User: The target is a bacterial DUF2190 family protein.

Target sequence: MMASQFVVDNQGVGMYPTLSMKVDTSADRDFSQTDLDANLTAGVVSDSNEAGMGAAGDKLFGKVVAVSAETDANGIPLTCTVQAGGVARFKYNTAAAPDLNQMVEVDGAGKVRVASAVDAFAPGGHKMRGVVIARDTTNETVDVWLG

Starting minibinder: QYTYNYSEETLKELKEAFDLAKEGWIEALKELKKNLSKKDFKKFFKKDIEFNKKFIKEILKKGKPFDFKKIEKVKN

Predicted complex (target, then binder):
Amino acid sequence: MMASQFVVDNQGVGMYPTLSMKVDTSADRDFSQTDLDANLTAGVVSDSNEAGMGAAGDKLFGKVVAVSAETDANGIPLTCTVQAGGVARFKYNTAAAPDLNQMVEVDGAGKVRVASAVDAFAPGGHKMRGVVIARDTTNETVDVWLG
Amino acid sequence: QYTYNYSEETLKELKEAFDLAKEGWIEALKELKKNLSKKDFKKFFKKDIEFNKKFIKEILKKGKPFDFKKIEKVKN
């Protein structure tokens, strides 16, 4: 088992494989190394299978754990590495703080927030993902089971 | 860093939440099929299911949150 980071899913090679994805450059807010350093890492996947911060209320896909050193002409990283399963630690939006047993959604700025109760249990479950299994109010983080 | 135990009510609610969240997780994995060969997707999907079954059982059995510090120390 290998994990040199504080990312929970890096418990071992092959148990929590990460995915390499293009960064969604059409979004107003793109992931940067500065975002990752601040743990602004909550990502969504677009219809074109690219990772970005999305809009508030979008379905959480996973945690962006790395961005490429290579950038496009505008300085936006070309690719990122996404933890799409296991348990990941996210900062939460204090205006809509999730609690234990609740599901989360992205806030559009790299954090998670409590998911709408109407959508949390809808058949298909495609809007909601991730169960809060622990909360740290000092650091304003939640540990989320992604599946 | 987490030292509390889940209550019995919380464990029941967690089990229900885990069951509901599996549907969203499976749909997300299907969306990523485009980036993997059929062989790699099948292998990855199987490993992910096996891990999550064990993880859910362990959380419900231990009755307390996952401890990130223990994982970090094992890797260092």
């Amino acid at each position: 088992m290998m994990a040199s980071q504080f990312v929970v899913d890096n418990q071992g090679v092959g148990m929590y494989p990460t995915l390499s994805m293009k960064v969604d450059t059409s979004a107003d807010r793109d992931f940067s190394q500065t975002d990752l350093d601040a743990n602004l890492t909550a990502g969504v996947v677009s219809d074109s299978n690219e990772a970005g911060m999305g809009a508030a209320g979008d379905k959480l896909f996973g945690k962006v754990v790395a961005v490429s050193a290579e950038t496009d002409a505008n300085g936006i990283p070309l690719t990122c590495t996404v933890q799409a399963g296991g348990v990941a630690r996210f900062k939460y939006n204090t205006a809509a703080a999730p609690d234990l047993n609740q599901m989360v959604e992205v806030d559009g700025a790299g954090k998670v927030r409590v998911a709408s109760a109407v959508d949390a249990f809808a058949p298909g479950g495609h809007k909601m993902r991730g169960v809060v299994i622990a909360r740290d109010t000092t650091n304003e983080t939640v540990d989320v089971w992604l599946g | 860093q987490y030292t509390y135990n889940y209550s019995e009510e919380t464990l029941k609610e967690l089990k229900e939440a885990f069951d509901l969240a599996k549907e969203g997780w499976i749909e997300a994995l299907k969306e990523l099929k485009k980036n993997l060969s059929k062989k790699d997707f099948k292998k990855f999907f199987k490993k992910d299911i096996e891990f999550n079954k064990k993880f859910i059982k362990e959380i419900l059995k231990k009755g307390k949150p996952f401890d990130f510090k223990k994982i970090e120390k094992v890797k260092n």

Every structure and binding outcome here is computed, and none is measured.

The first mutant is N52M/F66G. Binder N52, in helix 2, hydrogen-bonds to target W145 and the G147 backbone, while loop residue F66 grazes target Q11 and I133. What happens?

Advisor: The pair is predicted to weaken binding, so the starting design remains the running best. No reliable placement emerges. Methionine cannot reproduce the amide's hydrogen bonds, a plausible cost, but glycine may also loosen the loop.

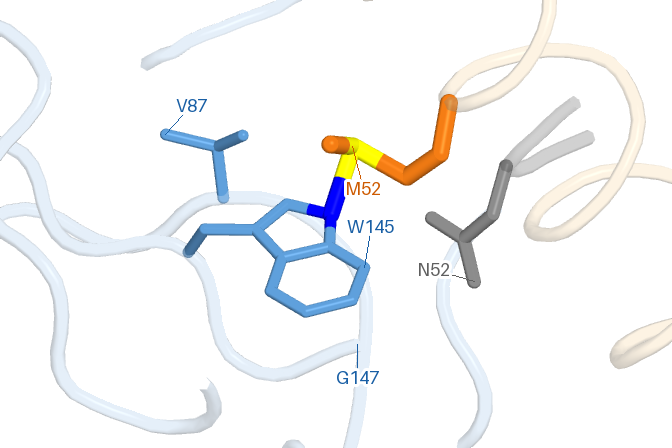
N52M near target V87, W145 and G147, with the old side chain gray, the new one orange and target residues blue. Here and below, any dashes link polar atoms that lie close in one sampled model; the description keeps to bonds found in a majority of the models.

User: What about F44Y? That helix 2 phenylalanine rests against target P17.

Advisor: This mutant is predicted to bind worse and is dropped. Its position on the target is uncertain, though the added hydroxyl may suit a nonpolar contact poorly.

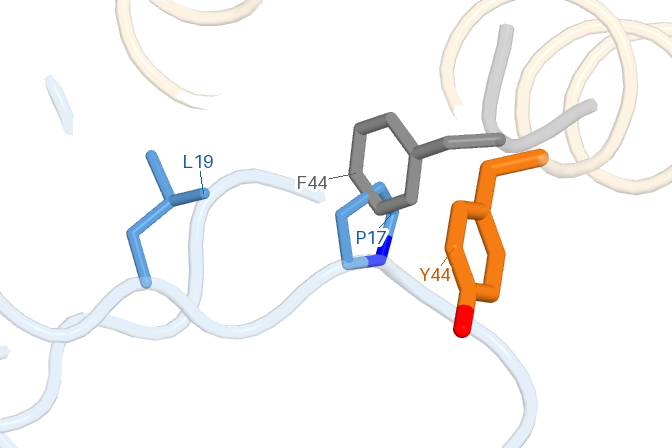
F44Y beside target P17 and L19.

User: And A28M, where a helix 1 alanine touches target R129?

Advisor: It is predicted to boost binding greatly and becomes the running best. The binder repositions, with M28 still against R129. The longer, flexible side chain probably fills space that alanine leaves empty.

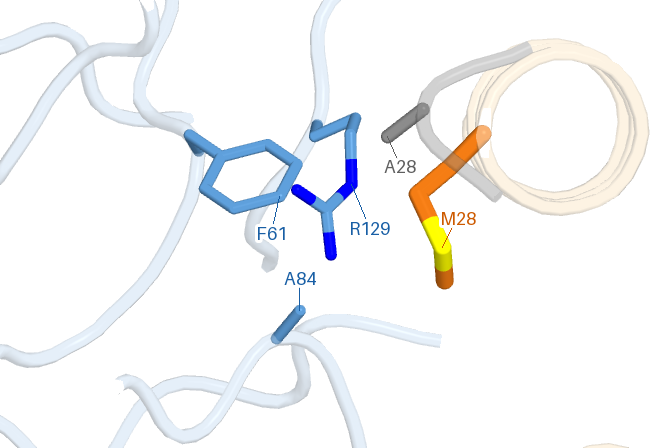
A28M with target F61, A84 and R129.

User: Binder F44 now touches target Y16, P17 and L19. How does F44M fare?

Advisor: Binding is predicted to weaken sharply, so F44 stays. The model finds no dependable arrangement. Methionine is also hydrophobic, so the flat ring's shape may matter.

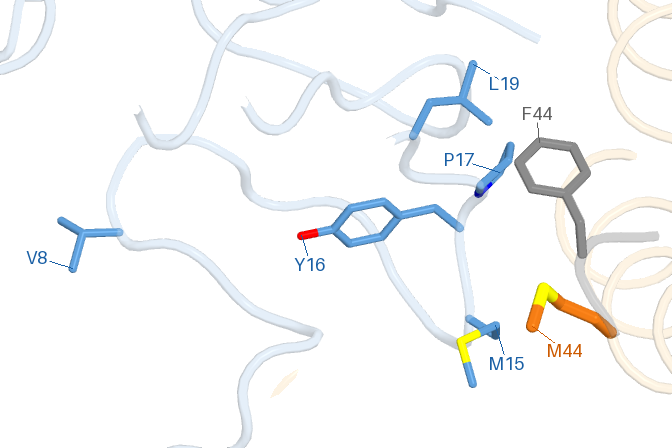
F44M near target Y16, P17 and L19.

User: What does N52T do, given that the asparagine still bonds to target W145 and G147?

Advisor: It is predicted to be very harmful and is discarded, again without a trustworthy complex. Threonine is polar but shorter and branched. Like methionine, it probably cannot supply both hydrogen bonds.

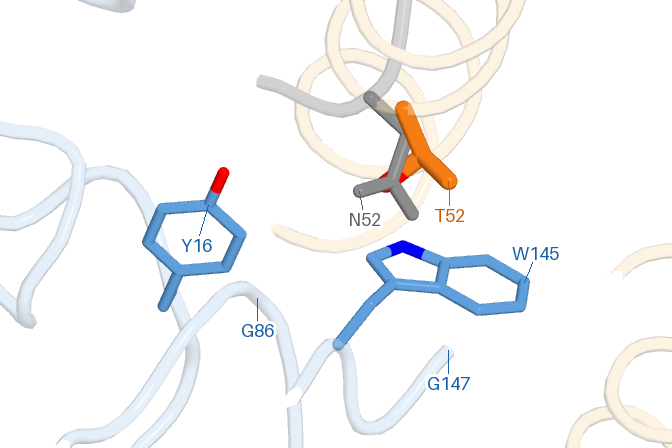
N52T with target Y16, G86, W145 and G147.

User: In helix 2, D40 lies against target V8. What about D40A?

Advisor: The mutant is predicted to bind far worse and is not kept. A40 has no lasting target contact, and as the binder moves, its F44 and D48 lose their contacts with target Y16. That rearrangement may cost more than the V8 contact itself.

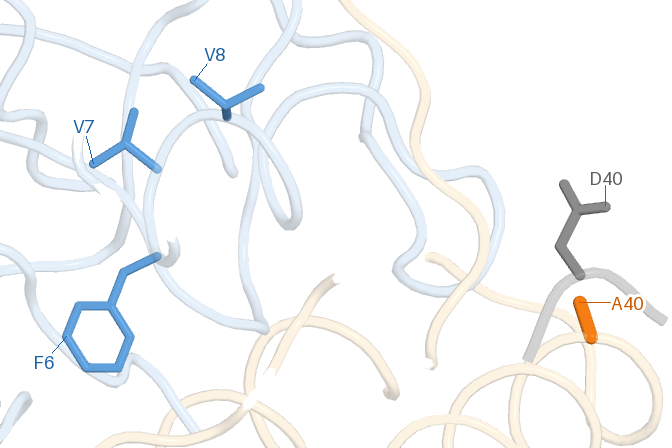
D40A beside target F6, V7 and V8.

User: Binder D48, in the same helix, touches and hydrogen-bonds to target Y16. How does D48V do?

Advisor: This replacement is predicted to strengthen binding and joins A28M in the running best. V48 only brushes target P17 and G147, while the binder's N-terminus gains contacts with target Q5, V7 and V8, and some contacts elsewhere lapse. Removing a charge from a partly buried spot may outweigh the lost hydrogen bond.

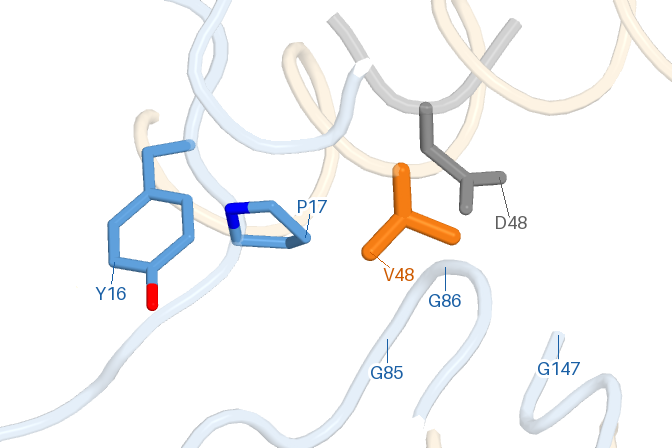
D48V among target Y16, P17 and G147.

User: Take F44Y/I49F. Binder F44 now meets target P17, L19 and A84, and I49, also in helix 2, has no consistent target contact.

Advisor: Together they are predicted to diminish binding greatly, and neither is kept. Y44 touches target V8, P17 and L19, F49 makes no stable contact, and the new N-terminal contacts disappear. The hydroxyl is suspect given the earlier F44Y, but the bulkier F49 could also disturb the binder's fold.

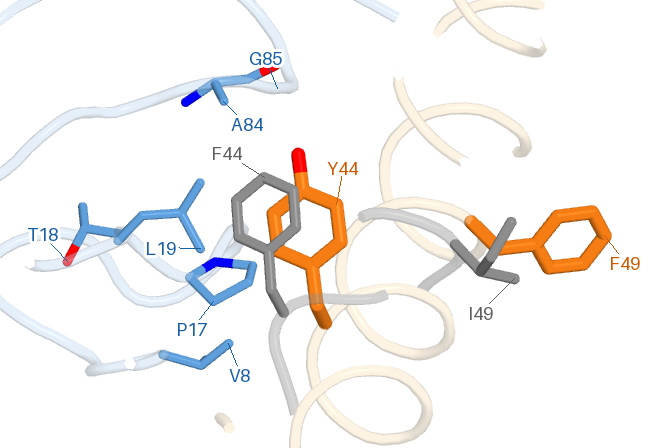
F44Y and I49F near target V8, P17, L19 and A84.

User: What about L20I/L36M? L20 in helix 1 just reaches target M103, and loop residue L36 skims target L19.

Advisor: The pair is predicted to be helpful, and both enter the running best. I20 sits firmly against M103 and M36 against L19. Binder Y6, E13 and N35 regain contacts with target L100, N101 and N49, respectively, while the N-terminus lets go. Closer hydrophobic fit is the likely reason, though neither replacement can be credited alone.

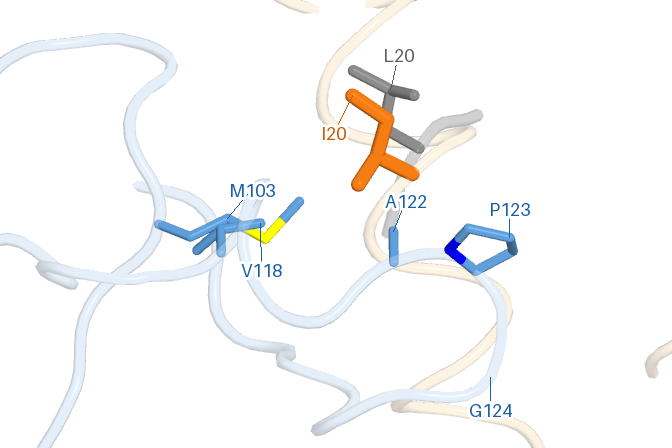
L20I with target M103, V118 and P123.

User: How does F44Y alone fare in this background, where the phenylalanine contacts target P17 and L19?

Advisor: It is predicted to diminish binding, so the running best stands. Y44 keeps both partners, but the binder shifts toward target F6, and its Y6 leaves target L100. The hydroxyl finds no hydrogen bond to the target, which may explain the preference for a plain ring.

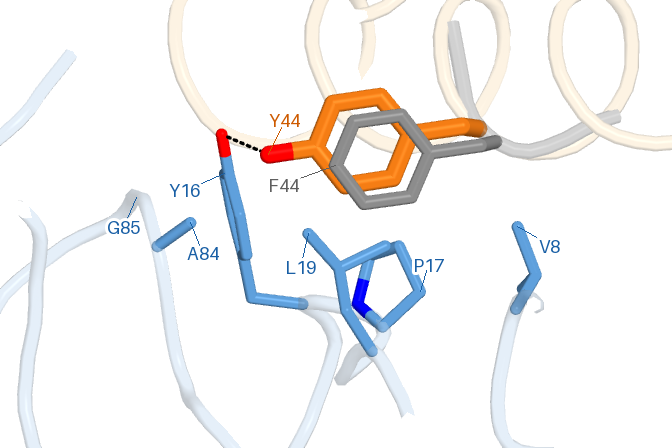
F44Y among target Y16, P17, L19 and A84.

User: Binder F55, in helix 2, nestles against target V87, I133 and W145. What does F55S do?

Advisor: Much weaker binding is predicted, and F55 is retained. Serine hardly reaches W145 and loses the other two, probably leaving this hydrophobic patch poorly covered.

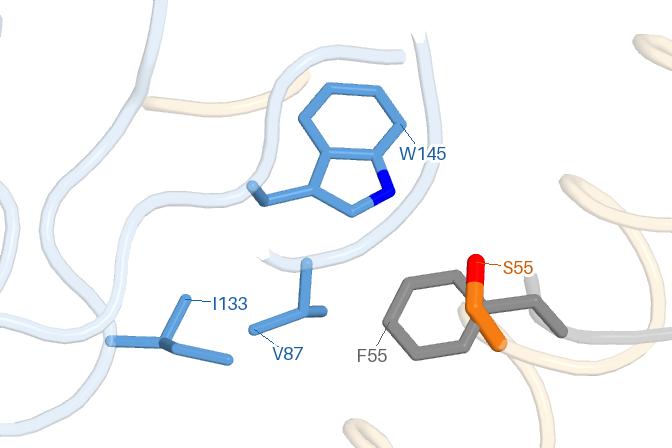
F55S facing target V87, I133 and W145.

User: And Y4L/F51V? Loop residue Y4 touches target I133 and A134 and hydrogen-bonds to target D143. F51, in helix 2, meets target Y16 and G86.

Advisor: This mutant is predicted to bind much worse and is set aside. L4 has no persistent target contact, and V51 keeps only Y16. Both replacements remove an aromatic ring, and either could be responsible.

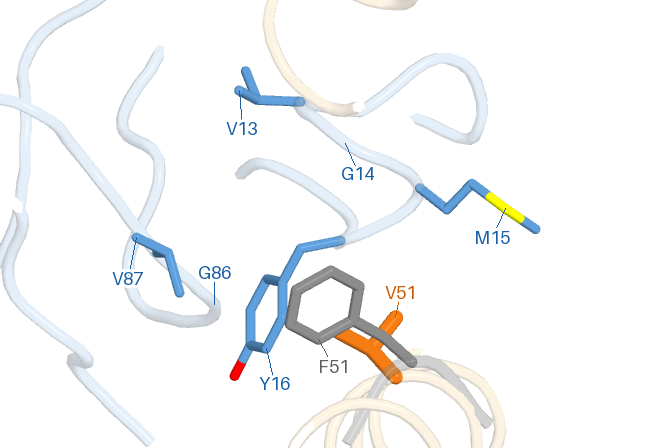
F51V near target M15, Y16, G86 and V87.

User: Y4M/L14H changes that same tyrosine, plus a helix 1 leucine that touches target N101. What is the outcome?

Advisor: The combination is predicted to be strongly harmful, so both original residues stay. M4 trades the tyrosine's partners for target F6. H14 hydrogen-bonds to N101 and touches target I133, but binder E13 loses its packing against N101, and binder N35 its bond to target N49. Losing the D143 bond may matter in both Y4 mutants, though neither isolates it.

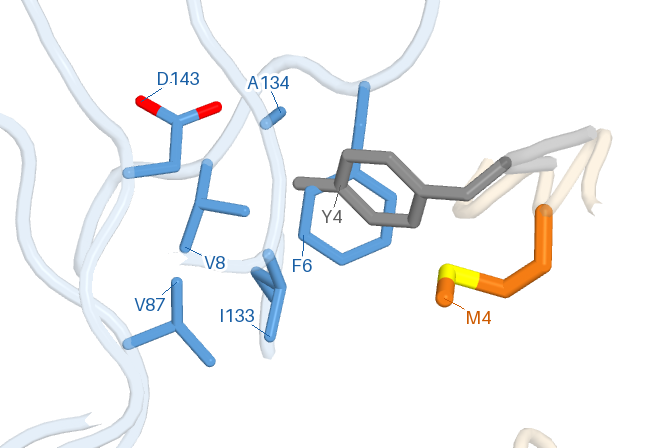
Y4M with target F6, I133, A134 and D143.

User: What about F55Y, at the phenylalanine covering target V87, I133 and W145?

Advisor: It is predicted to weaken binding severely and is not carried forward. Y55 leaves all three and only grazes target M15, while binder Y4 loses its partners too. Together with serine, this suggests the patch needs a large side chain without a polar tip.

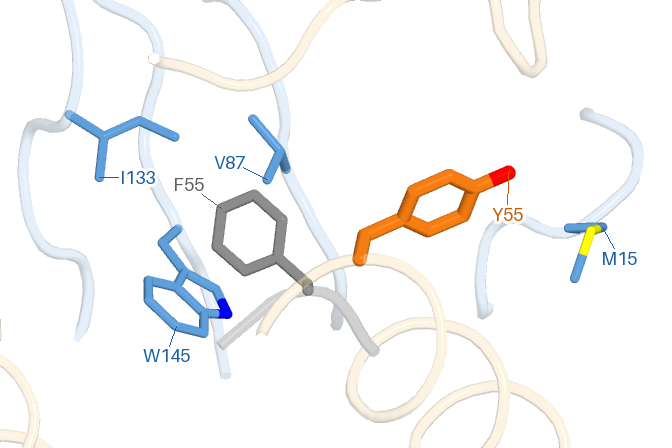
F55Y near target M15, V87, I133 and W145.

User: Binder M36 lies against target L19. How does M36R do?

Advisor: The prediction is that it binds far worse, so M36 remains. R36 keeps L19 and hydrogen-bonds to the target S20 backbone, but binder W25 loses target W145, and binder N35 its bond to target N49. A charge beside this leucine may pull the binder out of register.

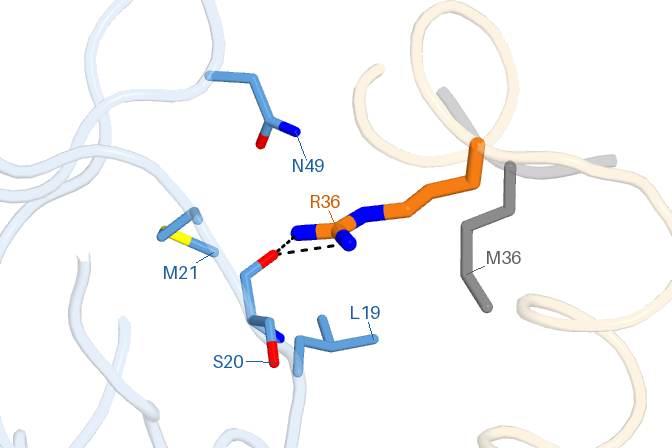
M36R with target L19, S20 and N49.

User: And W25F/E27R, both in helix 1? W25 touches target W145 and G147, and E27 forms a salt bridge with target K127.

Advisor: They are predicted to diminish binding substantially, leaving the running best unchanged. F25 keeps only G147, and R27 touches target H126 instead of K127. The smaller ring and the reversed charge beside a lysine could each contribute.

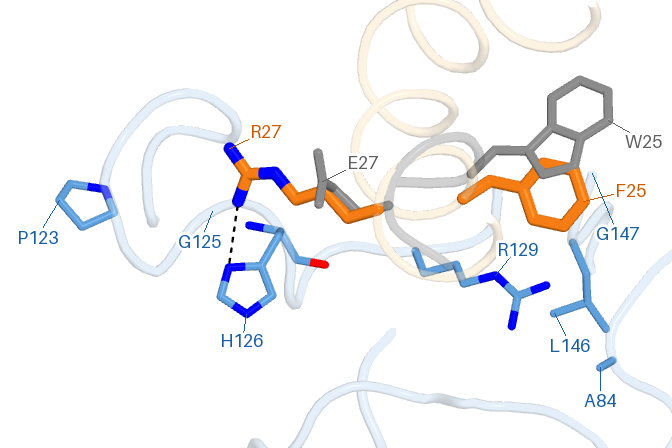
W25F and E27R near target H126, R129, L146 and G147.

User: Which design is best overall, and what does this target want?

Advisor: The best carries L20I/A28M/L36M/D48V. It is predicted to bind far better than the start, with a confidently modelled interface.

Final sequence: QYTYNYSEETLKELKEAFDIAKEGWIEMLKELKKNMSKKDFKKFFKKVIEFNKKFIKEILKKGKPFDFKKIEKVKN

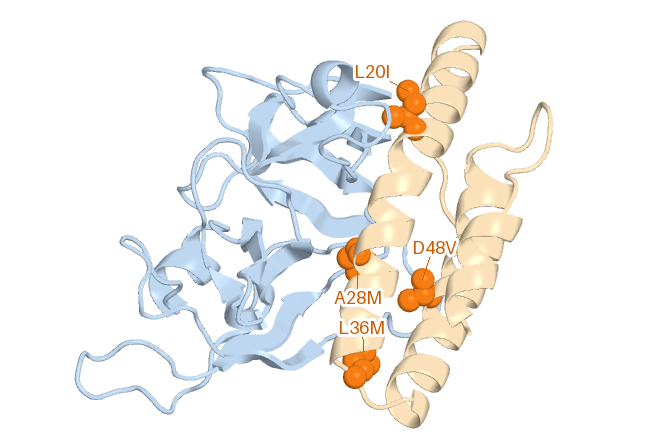
The whole final complex, with the target pale blue, the binder pale orange and side chains that differ from the start as orange spheres.

The predictions favor a broad hydrophobic face with a few well-placed polar groups. Binder position 55 suits phenylalanine over target V87, I133 and W145, and position 44 suits it against target P17 and L19. Position 52 favors asparagine, bonding to target W145 and the G147 backbone. Methionine at 28 reaches target F61 and R129, and valine is preferred to aspartate at 48, beside target Y16.

With evidence only as a pair, binder I20 and M36 fit target M103 and L19. Also changed only in pairs, binder Y4, L14, W25, E27 and F51 look worth keeping, with Y4 bonding to target D143 and E27 pairing with target K127.

The predictions argue against tyrosine or methionine at binder position 44, serine or tyrosine at 55, threonine at 52, arginine at 36 and alanine at 40. On this target, a new hydrogen bond does not appear to repay a disturbed fit elsewhere.